A nanobody against an Iodobacter MmcQ/YjbR family DNA-binding protein

The target, an MmcQ/YjbR family protein from Iodobacter: MDIEATKNYCRSLAGASEKVFAAPANIHVFYVGDKQFAWFKTSQPEQGRLSIRSAAERFLELTDQEGIKPARYMQRFHWISISDLTSKESGFIRMLIDESYQKAFSNLTKKTQKNIKPVNS

The starting nanobody: QVQLQESGGGLVQAGGSLRLSCAASERTSSLQYMGWFRQGPGKEREFAAAINWFVGSTYYADSVKGRFTISRDNDKNTVYLQMNSLKPDDTAVYYCAAVKRLYLFKGFTPSPFDYWGQGTQVTVSS

Structure prediction before any mutation:
């Protein structure tokens, strides 16, 4: 999946916001409420590398895939990194982002959840 | 235990349209995906369309993209498949399917899906 198309997909999700953090972090972060669901590395090496949340029970399965690794410093929180988005099918990447978004959303307060996803959509 | 019931199949001329419905027998809030698979004569069951129940994102096989539209009615636990510009190659039994949690990374394949309807025949005449 194209890196800019992937960012546009993150941006399209309900209640999504974003912030770019310069050096030393060098990441482009997407949020739902106050919870992060995707990071894009903005510097070399691996510029455009995507990091997302995964479920604990899926972590080993996902990180066994070619080009998917535990996210640096976040492996105990079951974040994964995808180093070459262009080698992965777009449906697969969107599905992983959907799951990361849903996990982040589930960690929000019920009040915030209702503000972002109102009844009867 | 979720039971799925398809409706809306039938005979239609090439270029025509049909709308399939799939109703779930109980609450679908625990489902991750609902969607449609199809099986043509002498072929394996293949993915057609799916919707993520929480996010509402939609997924299509390349063979139907732009012609088919999947949608849902949260209040009725129902998904719909609007099929436009139908071709003879679209002739198949269409199965509604659902999964509580999809663990596979190889796209939408039949084996991980937990619940299946009985199927509805769609026949597209040339």
């Amino acid at each position: 999946m194209d890196i800019e198309a992937t960012k546009n997909y993150c941006r399209s999700l309900a209640g999504a916001s974003e912030k770019v953090f310069a050096a030393p972090a060098n990441i482009h972060v997407f949020y739902v409420g106050d919870k992060q669901f995707a990071w894009f590395k903005t510097s070399q090496p691996e510029q455009g590398r995507l990091s997302i949340r995964s479920a604990a029970e899926r972590f080993l399965e996902l990180t066994d895939q070619e080009g998917i690794k535990p996210a640096r410093y976040m492996q105990r929180f079951h974040w994964i990194s995808i180093s070459d988005l262009t080698s992965k099918e777009s449906g697969f990447i969107r599905m992983l982002i959907d799951e990361s978004y849903q996990k982040a959303f589930s960690n929000l307060t019920k009040k915030t959840q209702k503000n972002i996803k109102p009844v009867n959509s | 235990q979720v039971q799925l019931q398809e409706s809306g199949g039938g005979l239609v001329q090439a270029g025509g349209s049909l709308r399939l419905s799939c109703a779930a027998s109980e609450r679908t809030s625990s489902l991750q995906y609902m969607g449609w698979f199809r099986q043509g004569p002498g072929k394996e069951r293949e993915f057609a369309a799916a919707i993520n129940w929480f996010v509402g994102s939609t997924y299509y096989a390349d063979s139907v993209k732009g012609r088919f539209t999947i949608s849902r009615d949260n209040d009725k636990n129902t998904v719909y498949l609007q099929m436009n510009s139908l071709k003879p190659d679209d002739t198949a039994v269409y199965y509604c399917a659902a999964v509580k949690r999809l663990y596979l990374f190889k796209g939408f394949t039949p084996s991980p899906f937990d619940y299946w309807g009985q199927g509805t025949q769609v026949t597209v005449s040339s």

The site is largely helical. Its nonpolar side chains, including Leu62, Phe92 and Met95, lie among charged ones: Glu57, Arg58 and Glu61 in one stretch, and Arg94, Asp98 and Glu99 in another. The binder's CDR3 loop meets the first stretch, while CDR1 and CDR2 meet the second. Residues are numbered sequentially along each chain, without an antibody scheme. Every structure and binding outcome here comes from computation, not experiment.

The first variant is p.Gly56Ile/p.Tyr59His/p.Leu104Val. In the starting binder, Gly56 of CDR2 has no lasting contact, while Tyr59 rests on target Gly91, Arg94 and Met95 and hydrogen-bonds to Asp98. Leu104 of CDR3 grazes target Arg58, Glu61 and Met95. It would seem that these mutations leave predicted affinity far lower. No reliable binding pose emerges, and the three effects cannot be separated.

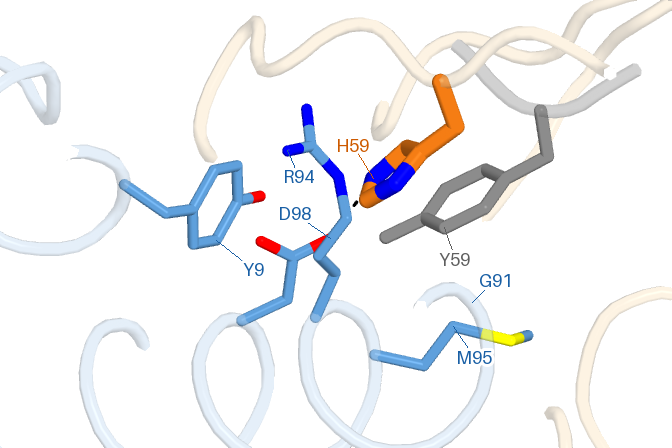
Binder p.Tyr59His, with the old side chain gray and the new one orange, near target Gly91, Arg94, Met95 and Asp98 in blue. Dashes in these pictures mark polar contacts in a single prediction; the text counts only contacts that most of the models share.

Variant p.Gly56Ile/p.Tyr59His changes the same glycine and the tyrosine bonded to target Asp98, keeping binder Leu104. The result is a large loss of predicted affinity relative to the start. The pose is again uncertain, so the valine is not needed to disrupt the modelled complex.

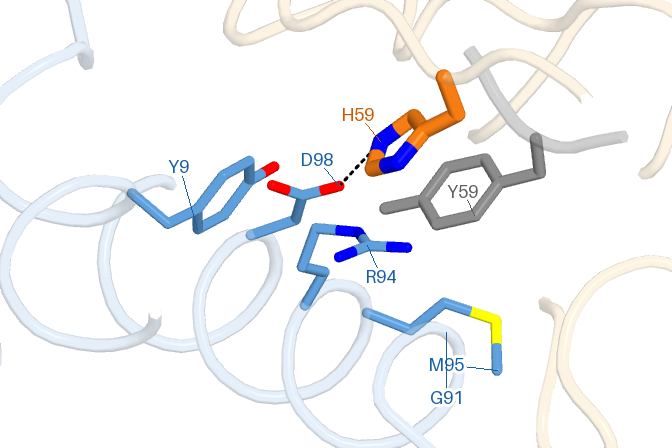
Binder p.Tyr59His beside target Tyr9, Gly91, Arg94, Met95 and Asp98.

In p.Val55Ile/p.Tyr103Pro/p.Phe105Tyr, three packing residues change. Binder Val55 lies against target Asp98 and Tyr101; in CDR3, Tyr103 meets target Glu57 and Arg58, and Phe105 covers target Glu61, Leu62, Gln65 and Phe92. In this mutant, predicted binding is roughly preserved, and the starting design is retained. Ile55 keeps the valine's partners, Pro103 only brushes Arg58, and Tyr105 keeps Glu61 alone. A new hydrogen bond from the backbone of binder Leu102 to target Arg58 may offset the lost packing.

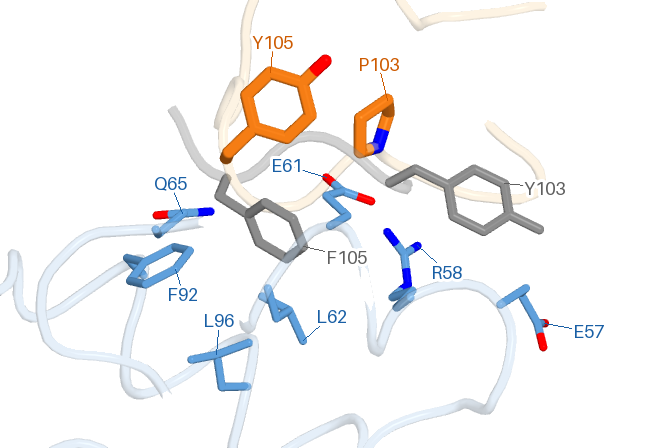
Binder p.Tyr103Pro/p.Phe105Tyr with target Glu57, Arg58, Glu61, Leu62, Gln65 and Phe92.

The single mutation p.Gly56Ile adds a branched side chain at a CDR2 position with no regular target partner. Placed in the starting design, it seems unfavorable to predicted binding. The binder cannot be positioned with confidence. Lost contacts do not explain this; the loop may need a backbone shape that glycine adopts easily, or may lack room for isoleucine.

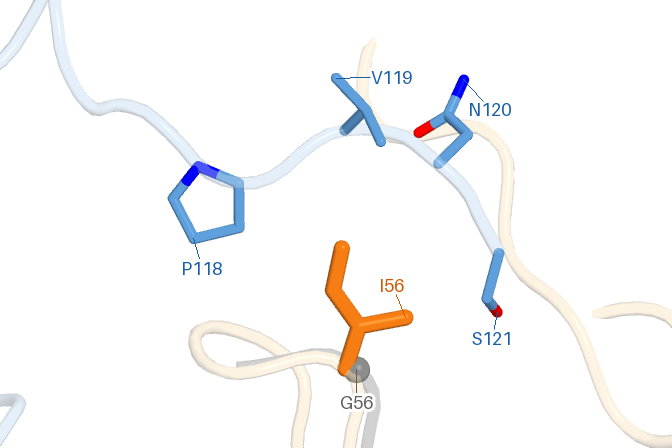
Binder p.Gly56Ile near target Pro118, Val119, Asn120 and Ser121.

Variant p.Val55Thr/p.Tyr59His/p.Arg101Lys replaces the valine against target Asp98 and Tyr101, the tyrosine bonded to Asp98, and a CDR3 arginine that forms a salt bridge with target Glu57. Where these mutations are made, predicted affinity climbs, and this becomes the best design so far. Thr55 retains the packing, reaches target Leu13 and hydrogen-bonds to Asp98. His59 stays on Gly91 and Met95, and Lys101 keeps the salt bridge. Binder Asn52 now bonds to Asp98, binder Ser57 switches from Asp98 to Arg94, and binder Leu104 meets target Leu96. Threonine plausibly helps by offering the carboxylate a hydroxyl within a valine-like shape, though its contribution is not isolated.

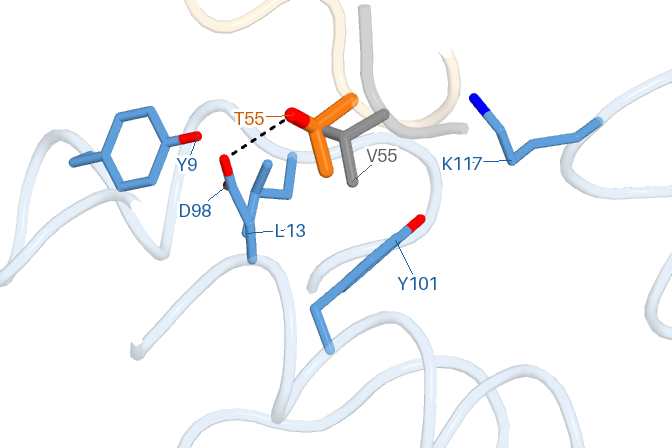
Binder p.Val55Thr with target Leu13, Asp98 and Tyr101.

On this background comes p.Thr58Gln/p.Tyr103Asp. Binder Thr58 hydrogen-bonds through its backbone to target Arg94, and binder Tyr103 leans on target Arg58. It would seem that the pair leaves predicted affinity higher, and both mutations are carried forward. Gln58 keeps the backbone bond, and hydrogen bonds appear from binder Gln32 to target Glu99 and from the binder's Leu102 backbone to target Arg58. These may outweigh the apparent costs: binder Asp103 and Lys101 sit near like charges, target Glu61 and Arg58 respectively, and binder Leu104 leaves Leu96. Neither mutation can be credited alone.

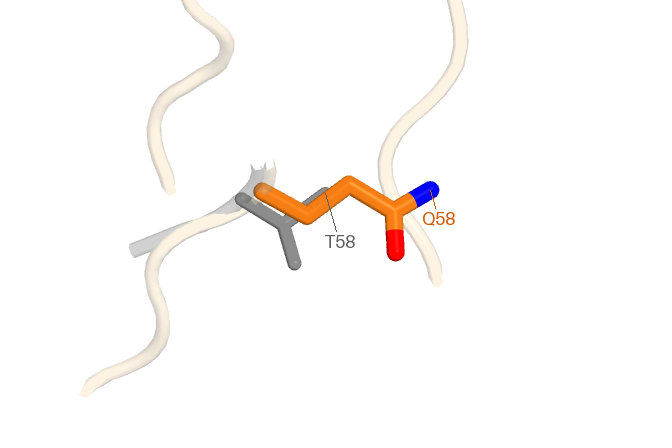
Binder p.Thr58Gln, with no target residue near enough to be drawn.

The mutation p.Gly56Ile is now made in this updated design, where the glycine still has no persistent contact. It gives a large loss of predicted affinity. No dependable pose is found, suggesting that the neighboring changes have not relaxed the constraint on this part of CDR2.

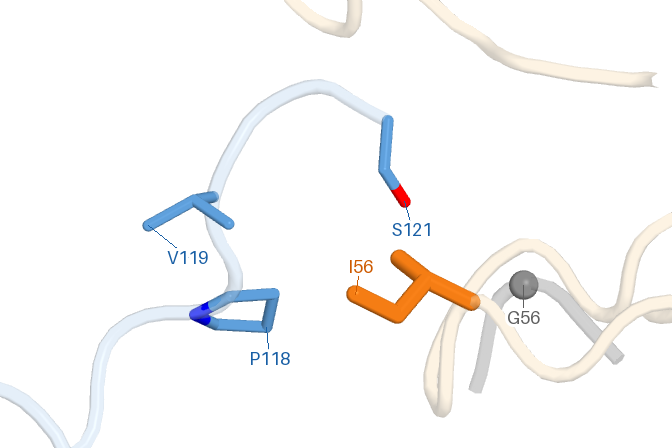
Binder p.Gly56Ile near target Pro118, Val119 and Ser121.

Next is p.Tyr33Leu/p.Asn52Tyr/p.Thr55Ile. Tyr33 of CDR1 lightly touches target Met95 and Asp98, while binder Asn52 and Thr55 both hydrogen-bond to Asp98. The mutant's predicted binding is greatly diminished. Its placement is unresolved, but replacing both polar partners of Asp98 with larger residues could crowd the carboxylate and leave it poorly satisfied.

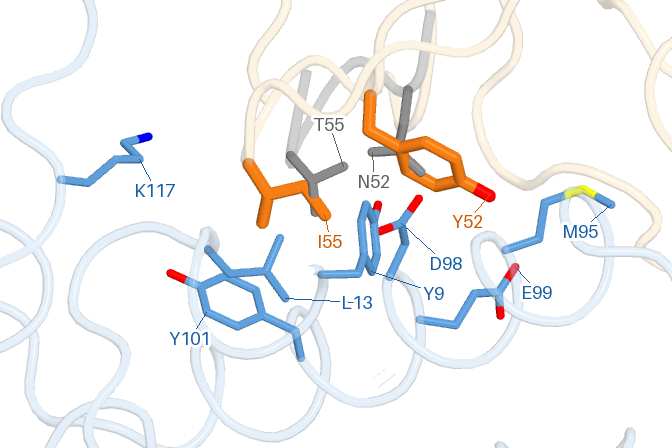
Binder p.Asn52Tyr/p.Thr55Ile with target Leu13, Met95, Asp98, Glu99 and Tyr101.

Variant p.Phe54Asn/p.Lys101Gln/p.Phe108Ile spans two loops. Binder Phe54 nestles against the target's Tyr101, Gln102, Phe105 and Lys117, with a backbone bond to Lys117. Binder Lys101 pairs with target Glu57, and binder Phe108 rests on Met95. In the best design so far, this set seems strongly unfavorable to predicted binding. There is no trustworthy pose; removing aromatic packing and a salt bridge together is a plausible cause.

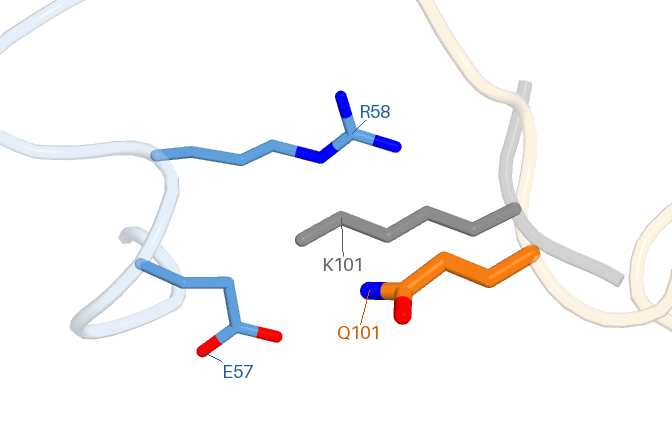
Binder p.Lys101Gln, superimposed on the earlier design's pose, with target Glu57 and Arg58.

The mutation p.Leu104Arg replaces a CDR3 leucine lying against target Arg58 and Met95. Where it is made, predicted affinity falls steeply. Arg104 forms a salt bridge with target Glu99 and contacts Leu62 and Leu96, but also lies against positively charged Arg58. The binder loses its Gln32 bond to Glu99, its Leu102 backbone bond to Arg58 and its Phe105 contact with Phe92. The likely lesson is that a new salt bridge need not repay charge repulsion and disturbed neighbors.

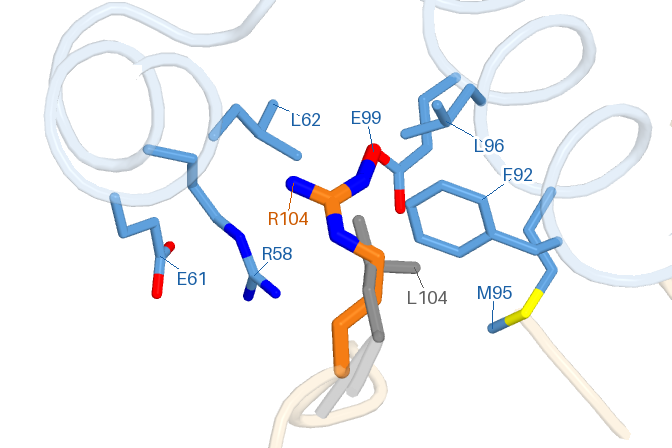
Binder p.Leu104Arg among target Arg58, Leu62, Phe92, Met95, Leu96 and Glu99.

In p.Thr55Tyr/p.Leu104Arg/p.Phe105Tyr, that leucine changes along with the threonine bonded to target Asp98 and the phenylalanine over target Leu62 and Phe92. It would seem that the combination leaves predicted affinity much lower. No clear pose results. Arg104 is costly by itself, and a tyrosine ring may be too large for the threonine's place.

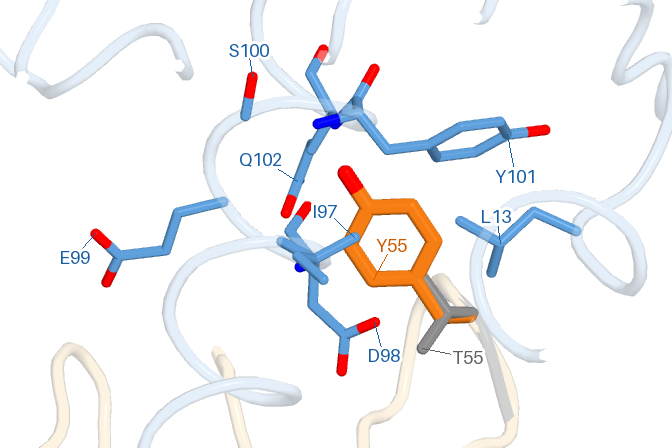
Binder p.Thr55Tyr, overlaid on the earlier design's pose, with target Leu13, Asp98, Tyr101 and Gln102.

Variant p.Gln32Lys/p.Thr55Glu/p.His59Glu alters the binder's hydrogen-bond partners for target Glu99 and Asp98, and the histidine on target Gly91 and Met95. The outcome is a large predicted affinity loss. The new contacts cannot be assigned, but glutamates near Asp98 could be repelled, whatever attraction the lysine offers Glu99.

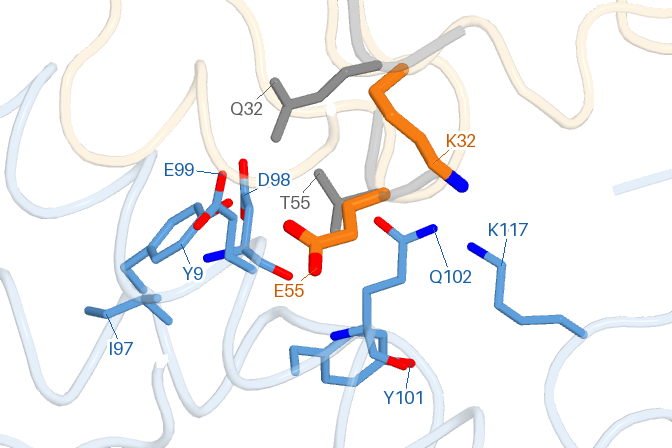
Binder p.Gln32Lys/p.Thr55Glu, placed on the earlier design's pose, with target Asp98, Glu99, Tyr101 and Gln102.

With p.Thr55Met/p.Ser57Val/p.Phe105His, the binder exchanges the threonine at target Asp98, a serine that touches target Tyr9 and bonds to Arg94, and the ring over Leu62 and Phe92. Modelled binding of this mutant is sharply diminished. Its orientation is uncertain. CDR2 loses hydroxyls at polar contacts while CDR3 gains polarity at a partly nonpolar one, and either could contribute.

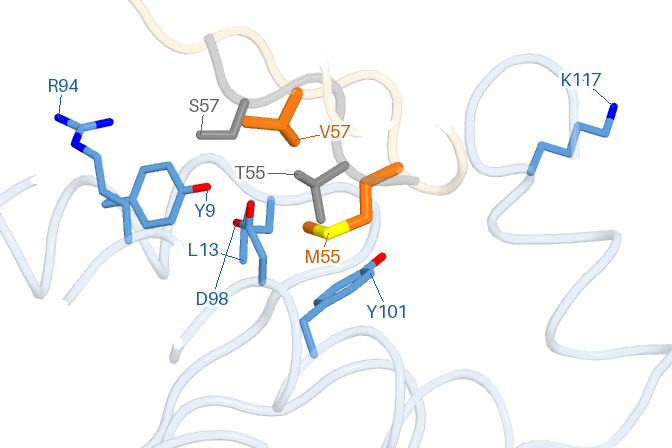
Binder p.Thr55Met/p.Ser57Val with target Tyr9, Leu13, Arg94 and Asp98.

Variant p.Asn52His/p.Phe54Tyr/p.His59Gly stays within CDR2, changing the asparagine at target Asp98, the phenylalanine against target Tyr101 and Phe105, and the histidine on Gly91 and Met95. These mutations seem highly unfavorable to predicted binding in the best design so far. No convincing pose remains. Glycine removes a packing side chain, and the other replacements may fit poorly, but their shares are unknown.

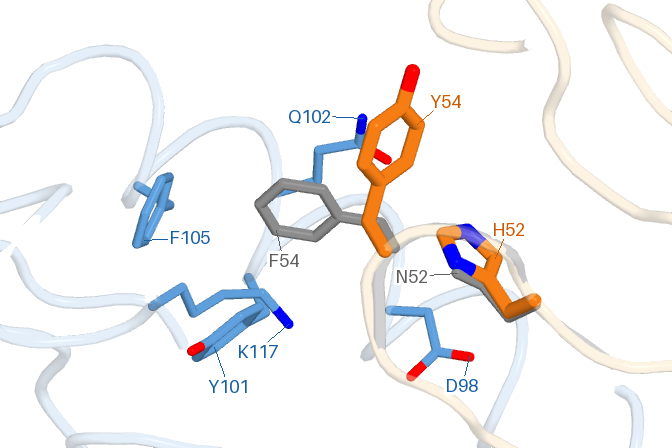
Binder p.Asn52His/p.Phe54Tyr, superimposed on the earlier design's pose, with target Asp98, Tyr101, Gln102, Phe105 and Lys117.

The pair p.Gly56Ile/p.Leu104Val changes the CDR2 glycine, which lacks a steady partner, and shortens the leucine on target Arg58 and Met95. Where both are made, predicted affinity drops sharply. The complex is poorly defined. Ile56 alone causes a large loss on this background, so little can be inferred about Val104.

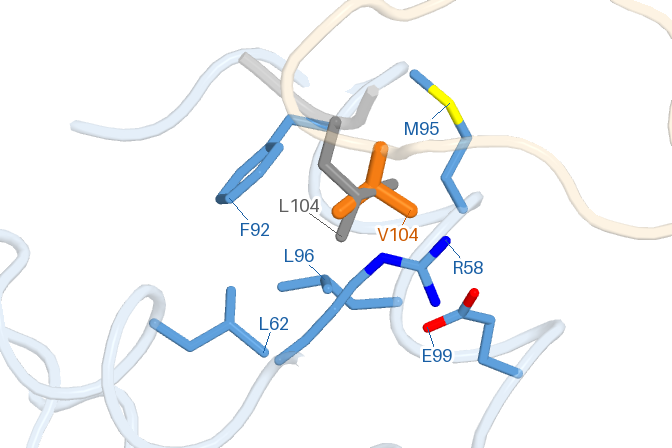
Binder p.Leu104Val with target Arg58, Leu62, Met95 and Leu96.

In p.Gly56Ile/p.Pro112Gly, neither the CDR2 glycine nor the CDR3 proline contacts the target consistently. It would seem that replacing them leaves predicted affinity far lower. The pose is indeterminate, as in the earlier Ile56 variants, and the isoleucine probably suffices to explain the result.

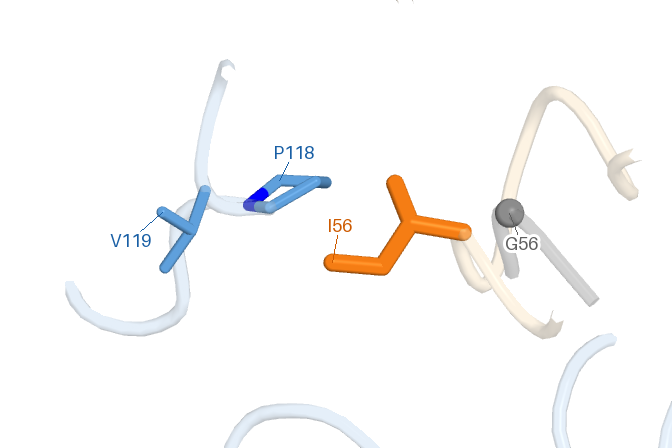
Binder p.Gly56Ile near target Pro118 and Val119.

The mutation p.Leu102Val shortens a CDR3 residue that rests on target Met95 and bonds through its backbone to Arg58. This variant gives a gain in predicted affinity and is kept. Val102 preserves both interactions, while binder Leu104 gains contact with target Leu62 and Leu96. The smaller, beta-branched residue may let the loop seat that leucine more snugly.

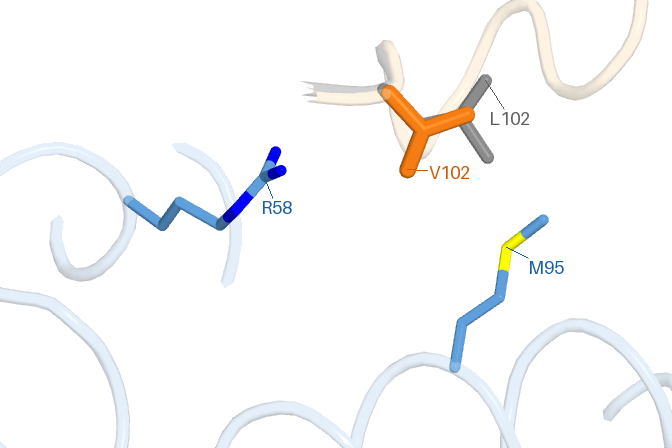
Binder p.Leu102Val with target Arg58 and Met95.

The best design overall carries p.Val55Thr/p.Thr58Gln/p.Tyr59His/p.Arg101Lys/p.Leu102Val/p.Tyr103Asp. It is predicted to bind far better than the start, with a confidently modelled interface.

Its sequence: QVQLQESGGGLVQAGGSLRLSCAASERTSSLQYMGWFRQGPGKEREFAAAINWFTGSQHYADSVKGRFTISRDNDKNTVYLQMNSLKPDDTAVYYCAAVKKVDLFKGFTPSPFDYWGQGTQVTVSS

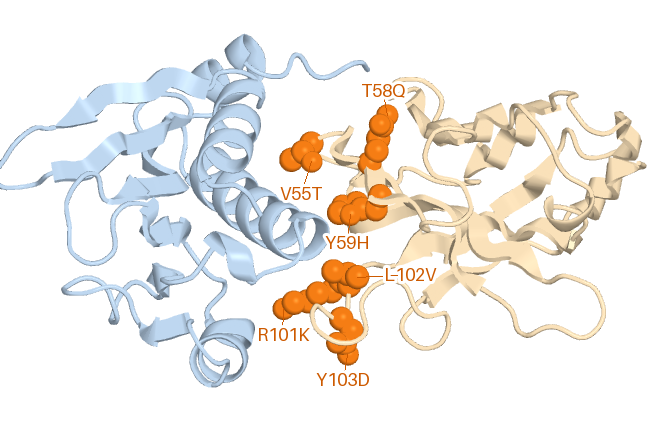
The final complex, with the target pale blue, the binder pale orange and side chains that differ from the start as orange spheres.

The predictions favor compact, neutral hydrogen-bonding side chains around the target's acidic pair: binder Asn52 and Thr55 at Asp98, and binder Gln32 at Glu99. Nearby, binder Ser57 bonds to target Tyr9 and Arg94, and the backbone of binder Gln58 also holds Arg94. A positive side chain at binder position 101, arginine or lysine, pairs with target Glu57.

For packing, the favored design keeps aromatic rings at binder Phe54, against target Tyr101 and Phe105, and at binder Phe105, against target Leu62 and Phe92. Binder His59, Val102, Leu104 and Phe108 gather around target Met95, with valine preferred to leucine at 102 and Leu104 extending to target Leu62 and Leu96.

The predictions argue most directly against isoleucine in place of binder Gly56 and arginine in place of binder Leu104. Less certainly, since the evidence comes from combined mutations, they disfavor bulky or acidic side chains around target Asp98 and the removal of the binder's aromatic packing at positions 54 and 108.